# Design review: a minibinder against a Hymenobacter DUF1851 domain-containing protein

Target sequence: MFTRLLTRFPDYTIVEKPTSEQLARYRDHIPAEMIEIWEQYGFGVFCDGYLKVVNPDDYTDLLAETYQLISTPSSAPPIVLFATGMGDLLVWEMGYLALIDYRHGETSIVAKNFTLLFRNLADGGETLEEEFAWLPYPTACKQLGEPAYDECFGYVPLLALGGPEKVEHLQKVKLREHIALIAEFTGLLER

Starting binder, 92 residues: DKVEGIIKVIDIILKILGKMGNIDPLSPFVDSFENYRNGESSKEDYIYDVQQLLSILDNPKFRRSTKNKEDRRDALILRELLRQLEVILEED

Backbone model:
Amino acid sequence: MFTRLLTRFPDYTIVEKPTSEQLARYRDHIPAEMIEIWEQYGFGVFCDGYLKVVNPDDYTDLLAETYQLISTPSSAPPIVLFATGMGDLLVWEMGYLALIDYRHGETSIVAKNFTLLFRNLADGGETLEEEFAWLPYPTACKQLGEPAYDECFGYVPLLALGGPEKVEHLQKVKLREHIALIAEFTGLLER
Amino acid sequence: DKVEGIIKVIDIILKILGKMGNIDPLSPFVDSFENYRNGESSKEDYIYDVQQLLSILDNPKFRRSTKNKEDRRDALILRELLRQLEVILEED
Repeated sequence: MFTRLLTRFPDYTIVEKPTSEQLARYRDHIPAEMIEIWEQYGFGVFCDGYLKVVNPDDYTDLLAETYQLISTPSSAPPIVLFATGMGDLLVWEMGYLALIDYRHGETSIVAKNFTLLFRNLADGGETLEEEFAWLPYPTACKQLGEPAYDECFGYVPLLALGGPEKVEHLQKVKLREHIALIAEFTGLLER
Repeated sequence: DKVEGIIKVIDIILKILGKMGNIDPLSPFVDSFENYRNGESSKEDYIYDVQQLLSILDNPKFRRSTKNKEDRRDALILRELLRQLEVILEED
């Protein structure tokens, strides 16, 4: 299913490759399909800068600072697998993929498996527009250029500061730093 | 409330400047943002100081002097905070 998504969005740019140590460390904690994607394509960006296959080690501290961990002693920590050009994180948690929408301070479950995720992204339409904030994204790209791997579009002023949710208020910002900034105003997001 | 939001932005600016506090071009702004927090400066003075600090953060000499990961991360967050404040202040 990832290859179907690449057929529609063939612009994959490899930014970094996982190490053998990293692959071994994650192999039993994320689906085998994700390990195959990392092995074949590495960490990178495609879908006109929108979908980022991220190195989870770059996001561990950020996630802990921004997302409330509902800890039991035996719970595995959530693992950041993707980020979006609109500043969302997609985390693997308890057998499914959850979306963290920092812009609105919301979380949701988006898929139990990557086949559904990739099909929904490849097919586009209402699911992409409603769950993944796609509607402003093509317009923002025309006005500002595509976000780089470490960038996203963010509202200035922030929605949490009362800024209007309009495409003309989007700016290109640094992805991880923008998420950290939002969390200073919202506090930790709940699962 | 606009005033509460502005004060919160200034408080986070002051927190980050405190963490970066020994960097020479930034130290004069600590007093400036404390004055803003206390209501002791005009909006025009706020905008001018925000713009001056943004100019420093974008200067290649400053970028070369920020050697560690923590200071680079904090400088990027500070830069975006200043953009947030600038836009809010210019809107009224």

The site combined target helices (L62, E65, and exposed residues from E177 to F185), strand residues (Y155, Q171, V173, K174) and a largely nonpolar loop (V156 to L161). The binder met it with helices 1 and 5. Nothing was tested at the bench, so all structures and effects on binding are computed predictions.

Mutations always refer to the binder. Each round was built on the current lead, the best design up to that point, and compared with it.

## 1. K8R+L76I

K8R+L76I was predicted to bind far more tightly than the starting design and became the current lead. In helix 1, R8 kept the lysine's packing against target F185 and added a hydrogen bond to its backbone, something arginine's long reach and multiple donors suit. In helix 5, I76 lay against target K174 and E177, as leucine had. The new bond may explain the gain, but neither mutation was tried alone.

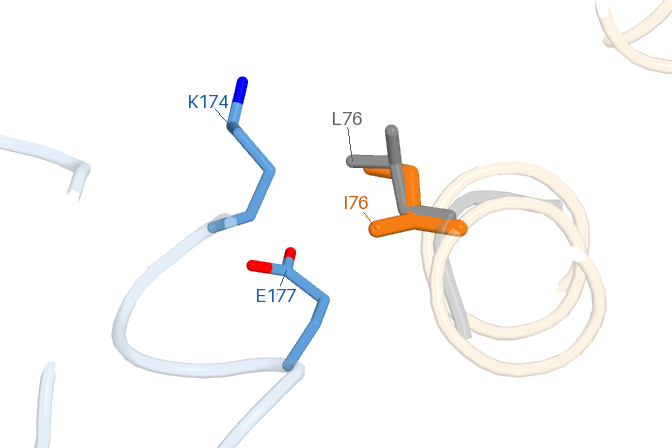
L76I beside target K174 and E177, with the old side chain gray, the new one orange and target residues blue. Throughout, dashed lines are the polar contacts of just the one model drawn; a bond that most other predictions lack is treated as absent in the text.

## 2. R8N+E80L

R8N+E80L scored far below the current lead. The complex could not be modelled reliably, leaving only the old contacts to reason from. E80, in helix 5, had packed against target V173, H178 and L181 and hydrogen-bonded to H178. Leucine cannot make that bond, and asparagine may be too short to replace R8 at target F185.

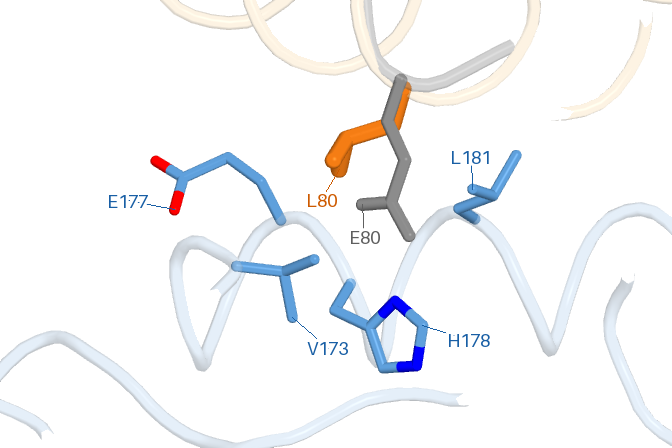
E80L laid onto the earlier design's pose, near target V173, H178 and L181.

## 3. I76S+R83S

I76S+R83S was predicted to weaken binding greatly. S76 only grazed target K174 and E177, while S83, also in helix 5, gave up arginine's faint contact with target V156 and Q171. Binder I77 also lost its packing on target L181. Serine at 76 probably offered too little surface to the aliphatic stems of the two charged residues.

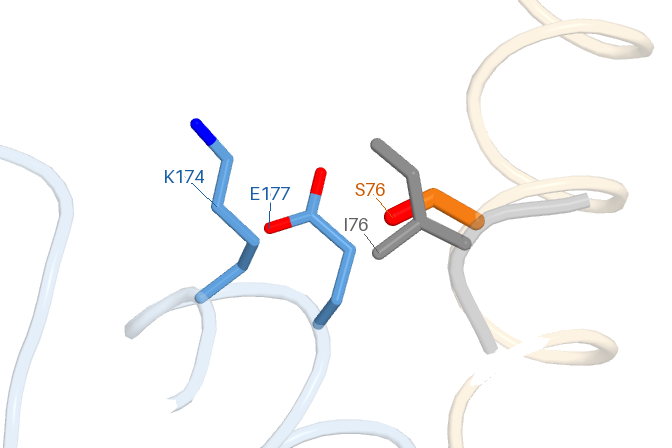
I76S beside target K174 and E177.

## 4. I76M+L81F

I76M+L81F underperformed badly in silico and gave no dependable binding geometry. L81, in helix 5, had rested on target L181 and F185, where a rigid aromatic ring might not fit. Replacing branched I76 with flexible methionine could also have contributed.

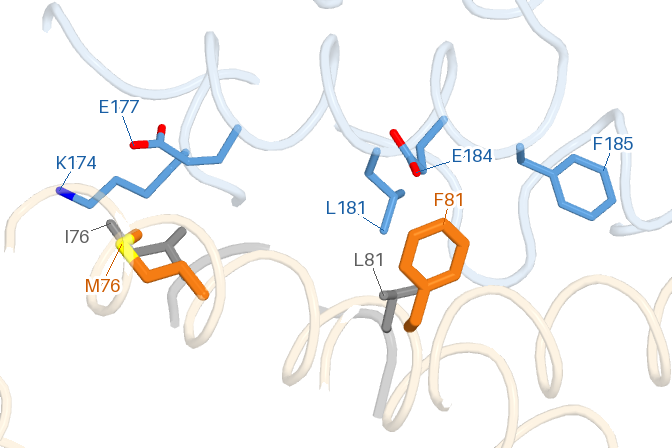
L81F and I76M near target K174, E177, L181 and F185.

## 5. I77T+L81F

I77T+L81F was predicted to be strongly deleterious, again with the binder's placement uncertain. I77, in helix 5, had packed against target E177 and L181, and threonine is smaller and more polar. A second large loss involving F81 raised suspicion of crowding there without proving it.

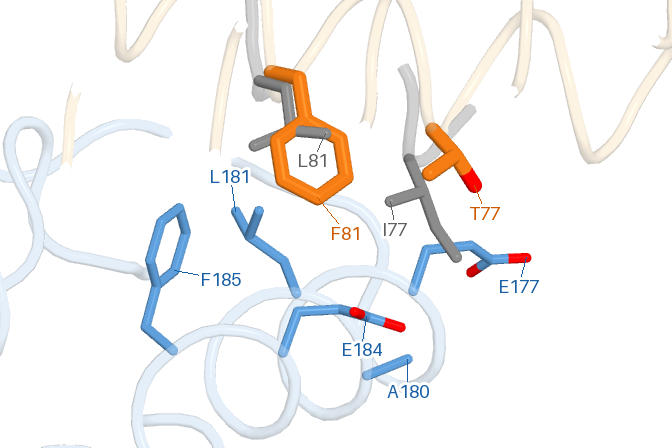
L81F and I77T near target E177, L181 and F185.

## 6. R8H+K15L+E91Q

R8H+K15L+E91Q was predicted to bind more weakly. H8 still packed against target F185 but lacked the backbone hydrogen bond. In helix 1, L15 lost lysine's salt bridge to target E184 and found no stable contact instead. Loop residue 91 brushed target P157 as before, and binder I77 lost contact with target L181. The missing polar interactions were plausible causes.

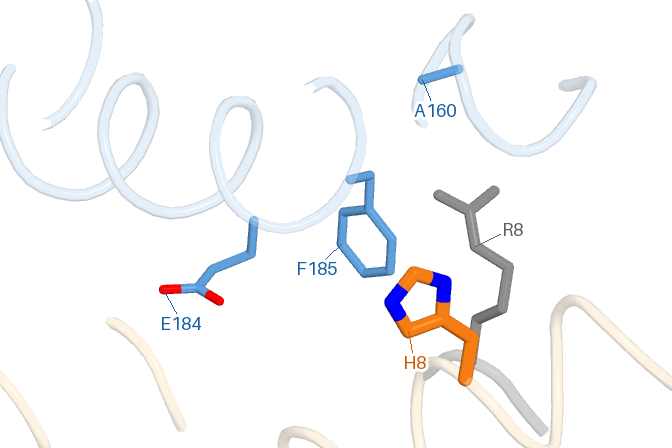
R8H near target A160, E184 and F185.

## 7. R8Q+V9I

R8Q+V9I scored below the current lead. In helix 1, I9 packed on target L161 and F185 just as valine had. Q8 stayed against F185 without bonding to its backbone. That was the clearest change, suggesting that the shorter glutamine could not stand in for arginine.

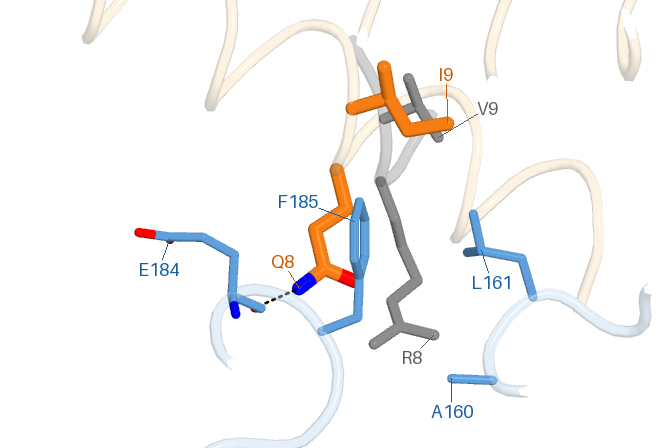
R8Q and V9I near target A160, L161 and F185.

## 8. G5R+E80V

G5R+E80V was predicted to bind much more weakly, and no trustworthy complex emerged. Valine could not preserve E80's hydrogen bond to target H178. Arginine also added bulk and charge in helix 1, where G5 had just skimmed nonpolar target L161. Either could have been responsible.

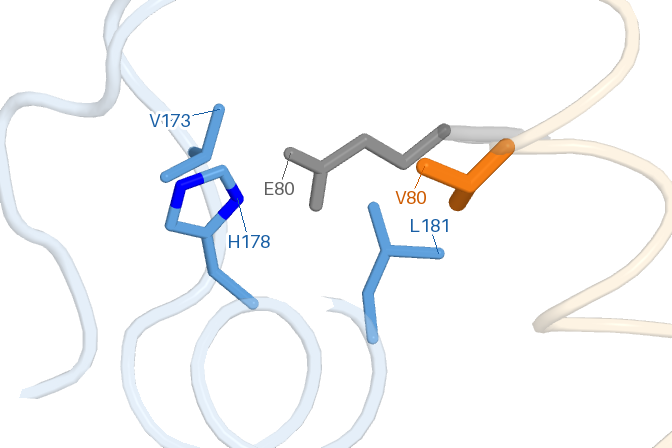
E80V near target V173, H178 and L181.

## 9. G5A+I12V

G5A+I12V outperformed the current lead in silico and replaced it. Both helix 1 positions kept their partners: A5 lightly touched target L161, and V12 packed on target E184 and F185. Binder R8 gained another backbone hydrogen bond, to target A160. Alanine favors helices more than glycine does, and the smaller valine may have let this helix settle differently, but their contributions were not separated.

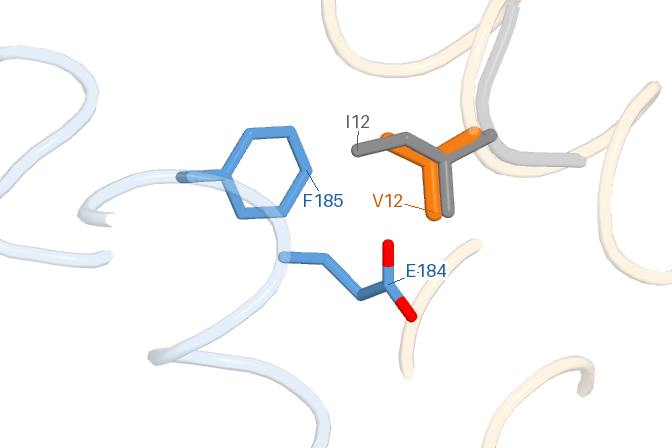
I12V beside target E184 and F185.

## 10. R73N+Q84I

R73N+Q84I was predicted to weaken binding sharply. Both positions lie in helix 5. N73 lost the salt bridge to target E65 and only grazed E177. I84 still packed on target P157 and L158, but lost contact with V156 and glutamine's hydrogen bonds to the Y155 and L158 backbone. Binder V9 and V87 also came away from target L161 and V156, respectively. Despite its nonpolar side chains, this stretch seemed to need a partner for its backbone.

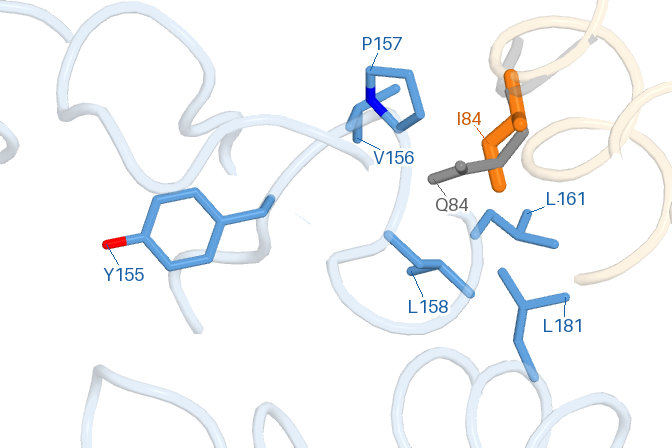
Q84I near target Y155, V156, P157 and L158.

## 11. R8Q+R73K+I76T

R8Q+R73K+I76T underperformed the current lead in silico. K73 preserved the salt bridge to target E65, and T76 still packed against target K174 and E177. Q8 remained on target L161 and F185 but made neither of arginine's backbone hydrogen bonds. As in round 7, lost bonding at position 8 was the likeliest explanation.

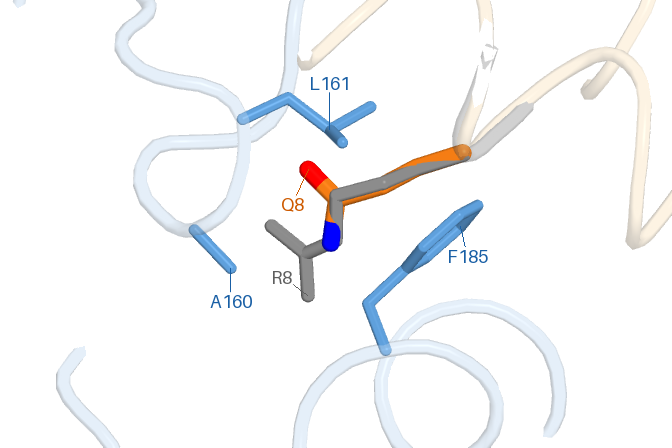
R8Q near target A160, L161 and F185.

## 12. I77Y+E80K

I77Y+E80K was predicted to be highly deleterious, and the model could not place the binder with confidence. Lysine reversed the charge facing target H178, close to K174. Tyrosine introduced a large ring where I77 had fitted against target E177 and L181. Both mismatched charge and crowding were possible.

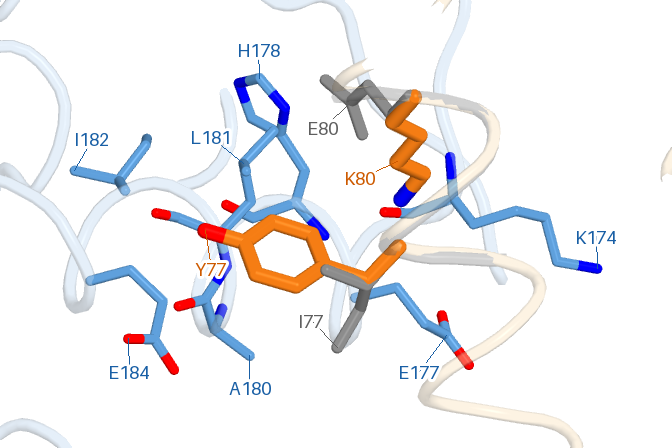
E80K and I77Y laid onto the earlier design's pose, near target K174, E177, H178 and L181.

## 13. A5D+E80R

A5D+E80R scored far below the current lead, with no reliable arrangement to inspect. Aspartate would put a charge beside target L161, and arginine cannot accept a hydrogen bond from target H178 as glutamate can. Hydrophobic and basic replacements for E80 had now both accompanied large losses, though always alongside another mutation.

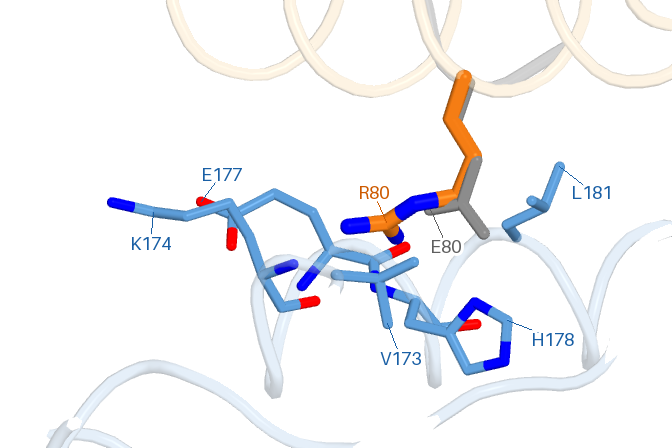
E80R laid onto the earlier design's pose, near target V173, H178 and L181.

## 14. R83Y+Q84F

R83Y+Q84F was predicted to bind far more weakly. Y83 packed more fully on target V156 and Q171 than arginine had. F84 contacted target P157 and L161 but could not hydrogen-bond to the Y155 and L158 backbone. Binder V9 and V87 again lost contacts with the target loop, and R8 lost its bond to target A160. The added aromatic packing apparently could not compensate.

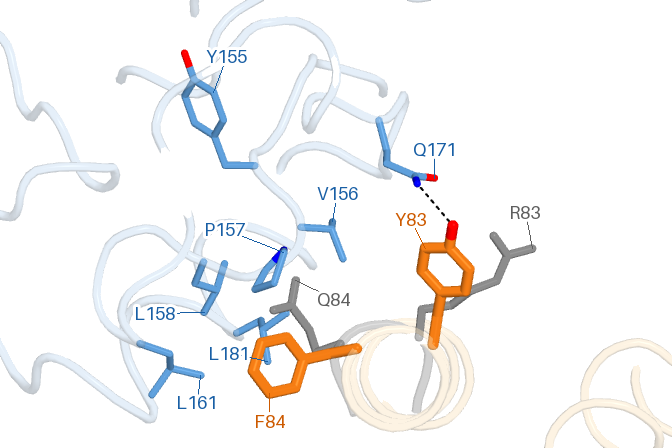
Q84F and R83Y near target Y155, V156, P157, L158, L161 and Q171.

## 15. S27Q+L81A+R83S

S27Q+L81A+R83S was predicted to strengthen binding and became the current lead. Position 27, in helix 2, made no lasting target contact before or after, and S83 brushed target V156 and Q171 as arginine had. A81 kept target L181 but gave up F185, while binder I77 gained packing on target A180. Less bulk at 81 may have let helix 5 sit closer, consistent with the F81 results, though the contacts did not settle the cause. The presence of R83S here also pointed to I76S as the likelier problem in round 3.

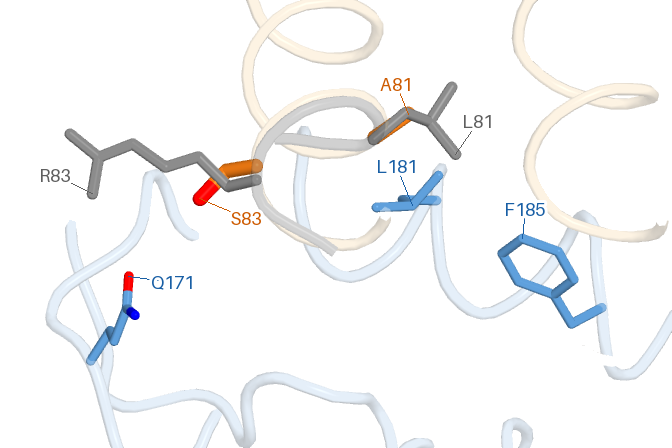
L81A and R83S near target Q171, L181 and F185.

## The final design

The best design came from round 15 and carried G5A+K8R+I12V+S27Q+L76I+L81A+R83S. It was predicted to bind far more tightly than the starting design, with a confidently modelled interface.

Final sequence: DKVEAIIRVIDVILKILGKMGNIDPLQPFVDSFENYRNGESSKEDYIYDVQQLLSILDNPKFRRSTKNKEDRRDAIILREALSQLEVILEED

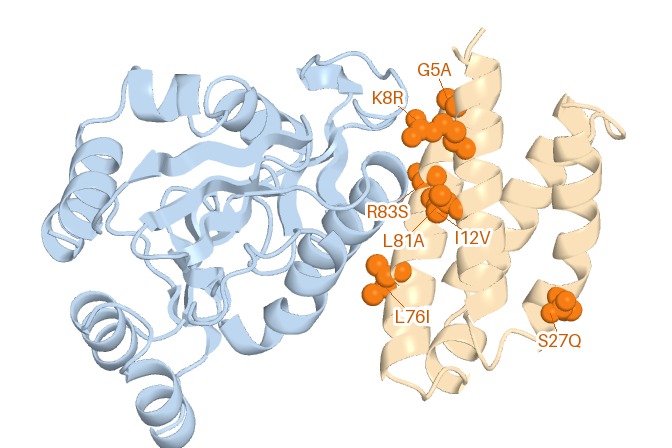
The final complex, with the target pale blue, the binder pale orange and side chains that differ from the start shown as orange spheres.

## What this target wants from a binder

Because every round combined mutations, these preferences are inferred. The predictions favored three polar anchors on the binder: R8 bonding to the backbone of target A160 and F185, E80 to target H178, and Q84 to the backbone of target Y155 and L158. Every variant that replaced one of these residues scored lower. The favored designs also kept K15 opposite target E184 and R73 opposite target E65, a salt bridge that lysine could also form.

Around these anchors, the predictions favored compact nonpolar side chains. Binder A5, V9 and V12 covered target L161, E184 and F185; I76, I77 and A81 lined the target surface from K174 to L181; and V87 and I88 met target P157. Position 83 tolerated serine.

The predictions argued against aromatic rings at binder positions 77, 81 and 84, charge at 5, serine at 76, and above all hydrophobic or basic residues in place of E80.